# Nanobody mutations against a DUF2783 domain-containing protein

Target, a DUF2783 domain-containing protein from Pseudomonadota: MSHLNRSPNIPDPDGFYEALIQAQRDLSDAQADAFLAKLVLILANHVGDRAVLTEARELARRNTLENPPQ

Starting nanobody (VHH), numbered sequentially along the chain: QVQLVESGGGLVQTGGSLRLSCAASGRTSSIYFMGWFRQAPGKEREFVSSIRLSGGITFYANSVKGRFTISRDNAKNTVYLQMNSLKAEDTAVYYCAALSRLLGRVYRPSGYDYWGQGTQVTVSS

All structures and binding changes here are computed predictions, not laboratory measurements.

## Variant 1: Arg105→His

This CDR3 mutation leaves predicted binding about level. Arginine forms salt bridges with the target's Asp29 and Asp33, while histidine hydrogen-bonds to the backbone of Gln24 and Leu27 instead. Both rest against Ala32. The two arrangements seem comparable here, and the starting design remains the current lead.

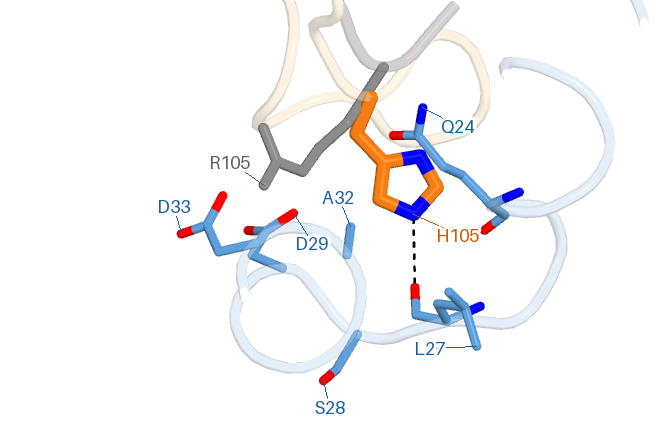
Arg105→His, with the old side chain in gray, the new one in orange and target residues, including Gln24, Leu27, Asp29 and Asp33, in blue. Only one of the repeated predictions is pictured each time, with dashes for its possible hydrogen bonds; only those that persist from model to model count as bonds in the text.

## Variant 2: Phe59→Met

The calculation has no real preference for this CDR2 mutation. Methionine keeps phenylalanine's contacts with the target's Glu18 and Ile21 and also reaches Gln22. A flexible hydrophobic chain apparently covers this helical surface as well as a ring does. Phe59 stays.

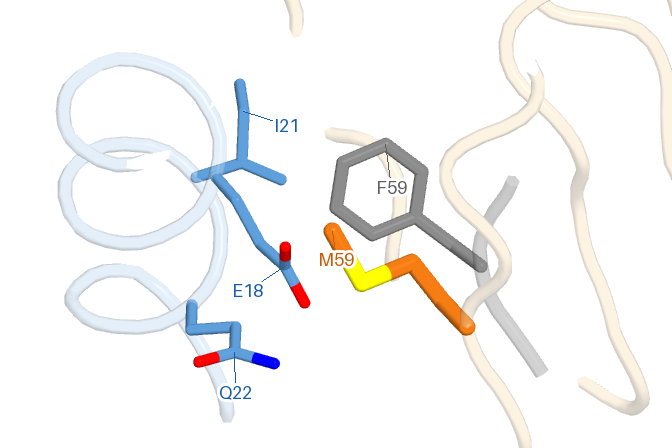
Phe59→Met beside target residues Glu18, Ile21 and Gln22.

## Variant 3: Tyr107→Trp

This CDR3 mutation is a predicted gain. Tyrosine lies against the target's Ile21, Gln22 and Arg25. Tryptophan keeps those contacts, extends to Gln24 and hydrogen-bonds to the Ile21 backbone. The indole offers both a broader face and an NH donor, and either could help. This variant becomes the current lead.

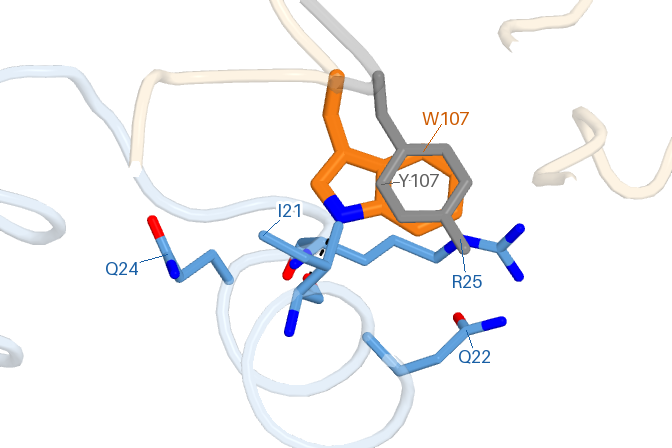
Tyr107→Trp with target residues Ile21, Gln22, Gln24 and Arg25.

## Variant 4: Tyr114→Glu

The result is a tie in silico. In CDR3, Tyr114 hydrogen-bonds to the target's Gln70, whereas glutamate finds no lasting partner. Gln70 ends the target chain and may be too mobile to offer much of a hold. Tyr114 is kept.

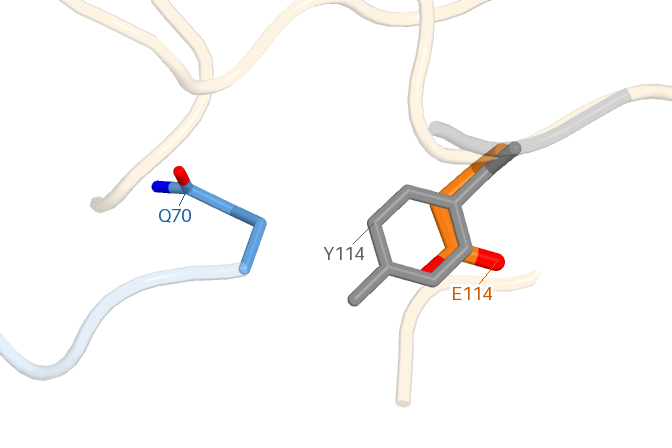
Tyr114→Glu near the target's Gln70.

## Variant 5: Leu103→Ile

Predicted binding is essentially unchanged. This CDR3 leucine sits against the target's Tyr17 and Leu20, and isoleucine shifts to Leu20 and Leu36. Both bring nonpolar bulk to a hydrophobic patch, which probably makes them interchangeable here. The current lead keeps leucine.

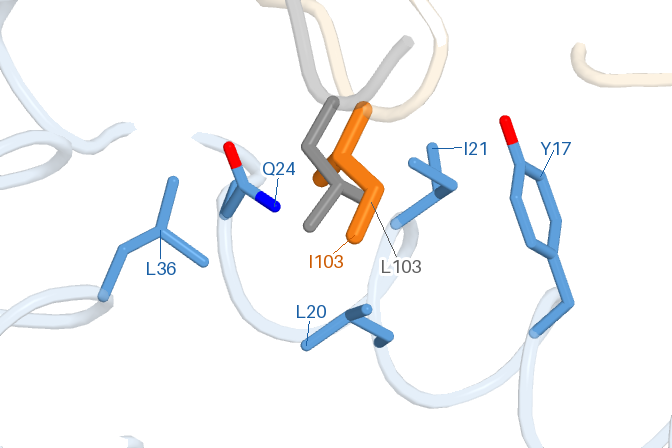
Leu103→Ile among target residues including Tyr17, Leu20 and Leu36.

## Variant 6: Arg27→His

This CDR1 mutation is neutral in the prediction and is not carried forward. Arginine only grazes the target's Gln70, and histidine makes no consistent contact, so there seems to be little to lose.

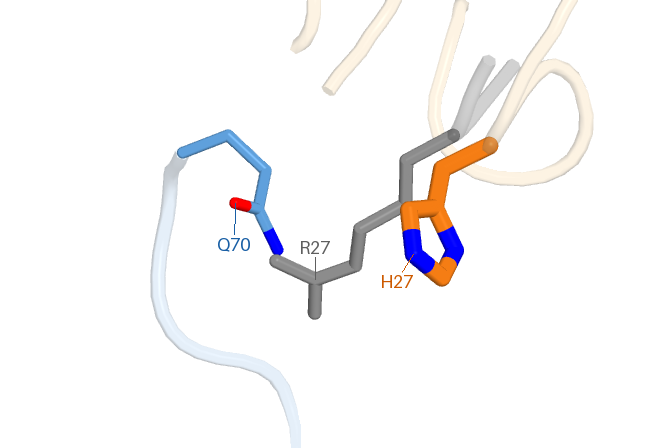
Arg27→His near the target's Gln70.

## Variant 7: Ser100→Arg

Arginine at this CDR3 position finishes level with the current lead in the calculation. Serine brushes the target's Gln70, and the much longer arginine still only skims Pro69 and Gln70. Extra reach toward the tail yields no firm interaction, and Ser100 stays.

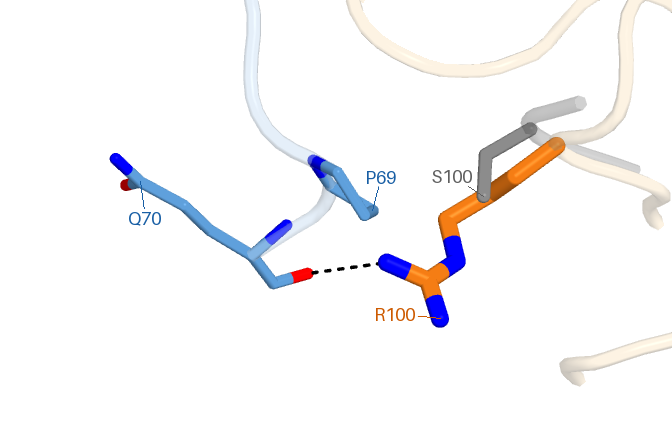
Ser100→Arg with the target's Pro69 and Gln70.

## Variant 8: Ile57→Ser and Arg105→His

The pair comes out ahead in the prediction and becomes the current lead. In CDR2, Ile57 touches the target's Asp14, Tyr17 and Glu18, while the small, polar serine touches only Glu18. His105 again gives up the aspartate salt bridges, lying against Gln24 and Ala32 and hydrogen-bonding to the Leu27 backbone.

Elsewhere, the nanobody's Phe33 gains contact with Ile21 and its Arg108 with Asp29, while Leu103 loses Leu20. Histidine alone was neutral before Trp107 arrived, and serine is untested alone, so this comparison cannot divide the credit.

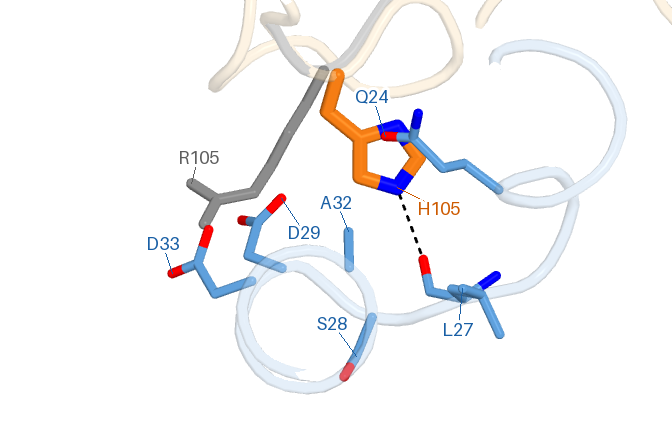
Arg105→His, one of the paired mutations, with target residues including Gln24, Leu27, Asp29 and Ala32.

## Variant 9: Arg108→Tyr

A large predicted loss follows, and the mutation is dropped. In CDR3, Arg108 lies along the target's Ser28 and Asp29 and forms a salt bridge with the latter. Tyrosine contacts only Leu27 and has no positive charge to offer. With Arg105 already gone, this charge pairing may be especially valuable.

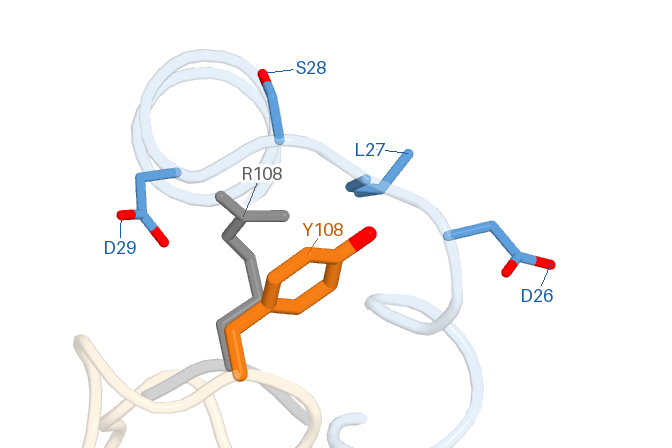
Arg108→Tyr beside target residues including Leu27, Ser28 and Asp29.

## Variant 10: Leu103→Lys

Lysine is predicted to destabilize the complex severely. Leucine rests against the target's Tyr17, but the lysine variant cannot be placed reliably enough to read its contacts. Since isoleucine was tolerated, the likely problem is the cost of burying a charge in a hydrophobic patch. Leu103 stays.

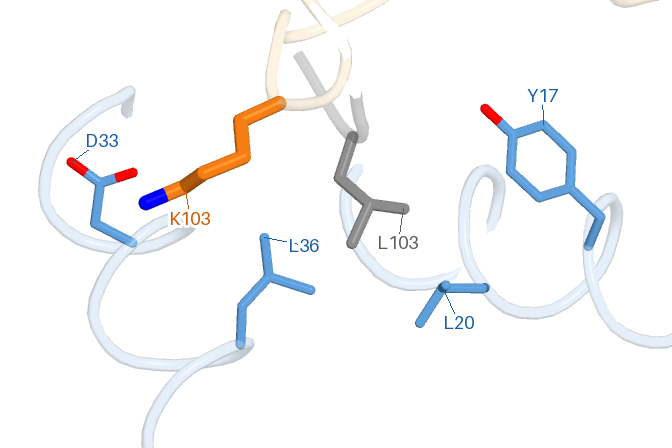
Leu103→Lys with target residues Tyr17, Leu20, Asp33 and Leu36.

## Variant 11: Leu102→Pro

Proline outperforms leucine in silico, giving a new current lead. This CDR3 position does little directly: leucine has no persistent target contact, and proline only brushes Tyr17. The change shows up next door, where the nanobody's Leu103 regains the target's Leu20 and makes backbone hydrogen bonds to Tyr17 and Gln24. Proline restricts backbone rotation, so it plausibly holds the loop in a shape that fits.

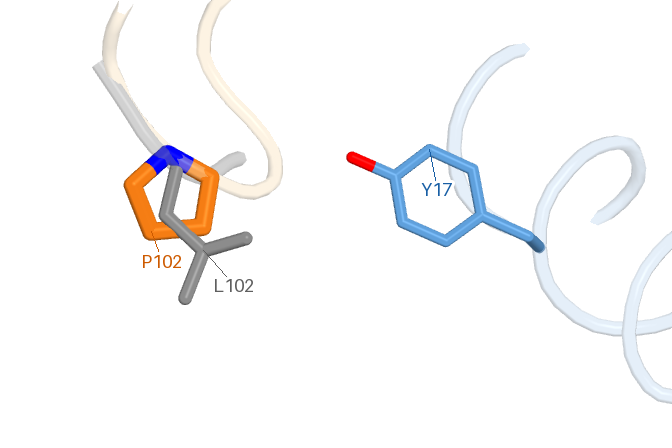
Leu102→Pro near the target's Tyr17.

## Variant 12: Arg52→Ile and Trp107→Phe

Together these make no clear difference to predicted binding, and neither is kept. Ile52 in CDR2 retains contact with the target's Tyr17 but loses arginine's salt bridge to Asp14. Phe107 covers the same residues as tryptophan, without the hydrogen bond to the Ile21 backbone.

The nanobody also loses the Leu103 backbone hydrogen bonds and the bond from Asn62 to the target's Arg25. In exchange, Ser57 hydrogen-bonds to the target's Glu18, and the Pro102 backbone to Tyr17. These shifts may offset each other.

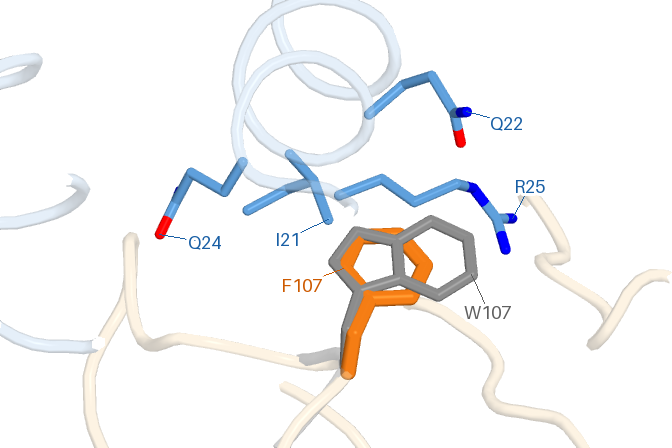
Trp107→Phe, one of the paired mutations, with target residues Ile21, Gln22, Gln24 and Arg25.

## Variant 13: His105→Arg

The calculation strongly disfavors this reversion, so histidine stays. Arginine recovers its salt bridges with the target's Asp29 and Asp33, but histidine's hydrogen bonds to the Gln24 and Leu27 backbone disappear. The nanobody's Leu103 also loses its bond to Gln24 and its contact with Leu36.

These two residues tied in the starting design, so the preference depends on context. With Ser57, Pro102 and Trp107 present, the loop may sit in a way that suits the compact histidine.

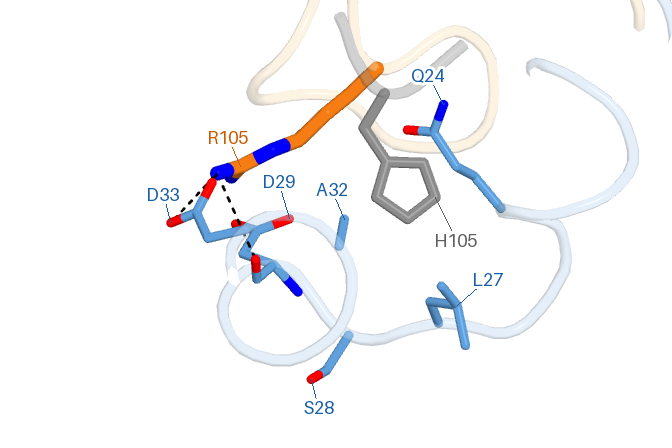
His105→Arg among target residues including Gln24, Leu27, Asp29 and Asp33.

## Variant 14: Met34→Val

This CDR1 mutation has no appreciable predicted effect. Neither side chain engages the target, and the smaller hydrophobic residue appears to be tolerated. The current lead retains Met34.

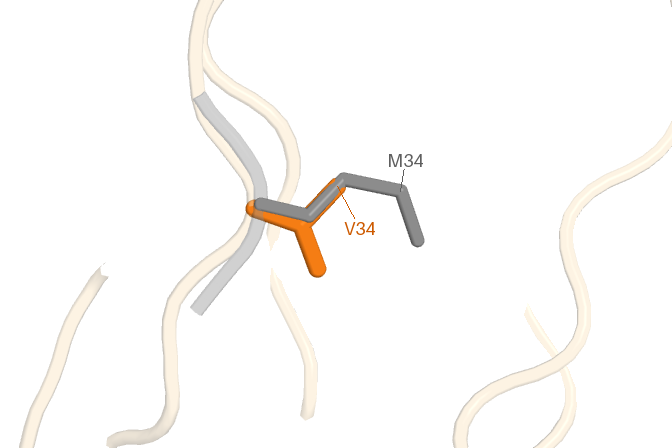
Met34→Val, with no target residue close enough to be drawn.

## Variant 15: Ser57→Asp and Gly104→Asn

This pair falls far behind in the prediction and is discarded. Ser57 lightly touches the target's Glu18, and aspartate puts a negative charge beside that acid. In CDR3, Gly104 skims the target's Ile21 and Gln24, contacts that asparagine does not maintain. The nanobody's Leu103 loses Leu20 and its backbone bonds to Tyr17 and Gln24. Charge repulsion, a loop that needs glycine's freedom, or both could be responsible.

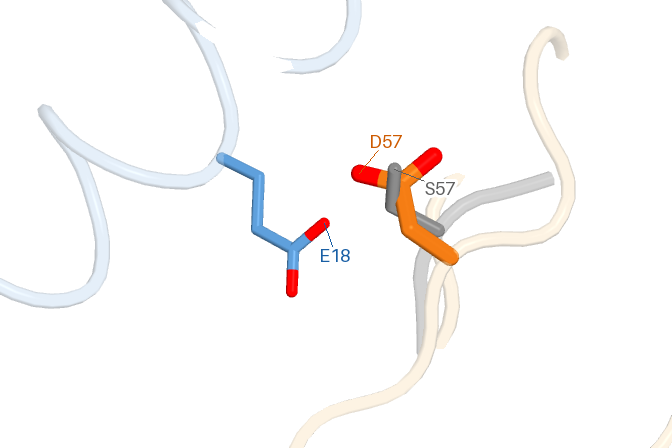
Ser57→Asp, one of the paired mutations, beside the target's Glu18.

## Variant 16: Arg52→Lys and Ser110→Tyr

The combination underperforms in silico and is not adopted. Lysine keeps arginine's charge and its contact with the target's Tyr17, yet forms no salt bridge with Asp14. In CDR3, tyrosine leans on the target's Asp29 without serine's hydrogen bond. Either loss could matter, although variant 12 gave up the same salt bridge at no net cost.

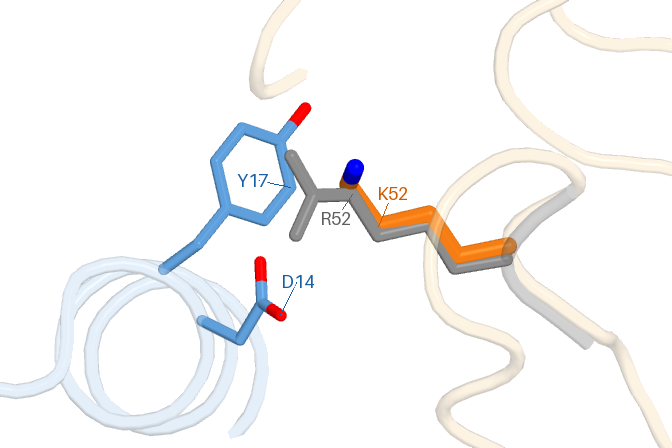
Arg52→Lys, one of the paired mutations, with the target's Asp14 and Tyr17.

## The final design

The best design is variant 11, carrying Ile57→Ser, Leu102→Pro, Arg105→His and Tyr107→Trp. It shows a large predicted gain over the start, with moderate confidence in the modelled interface.

Final sequence: QVQLVESGGGLVQTGGSLRLSCAASGRTSSIYFMGWFRQAPGKEREFVSSIRLSGGSTFYANSVKGRFTISRDNAKNTVYLQMNSLKAEDTAVYYCAALSRPLGHVWRPSGYDYWGQGTQVTVSS

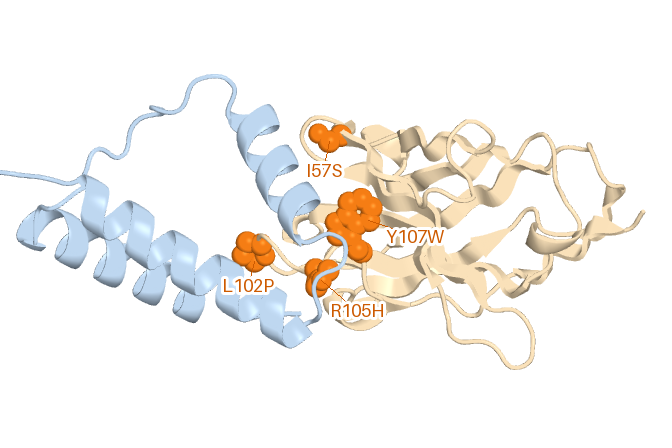
The final complex, with the target in pale blue, the nanobody in pale orange and the side chains that differ from the start as orange spheres.

## What this target wants from a binder

The predictions favor hydrophobic coverage of the target's Tyr17, Leu20, Ile21 and Leu36, supplied by the nanobody's Phe33, Phe59, Leu103, Val106 and Trp107. Position 103 suits an aliphatic side chain, and 59 accepts methionine as well as phenylalanine. At 107, tryptophan is preferred to tyrosine, though phenylalanine holds level when paired with Ile52.

Loop shape appears to matter too. The calculation favors proline at 102 and, in the final setting, histidine at 105, which hydrogen-bonds to the target's backbone. At the acidic edge it favors Arg108 against Asp29, where Ser110 adds a hydrogen bond. Arg52 pairs with Asp14 but may be replaceable.

The predictions argue against lysine at 103, tyrosine at 108 and restoring arginine at 105, as well as the pairs Asp57 with Asn104 and Lys52 with Tyr110. Mutations facing the target's tail around Gln70 make little predicted difference.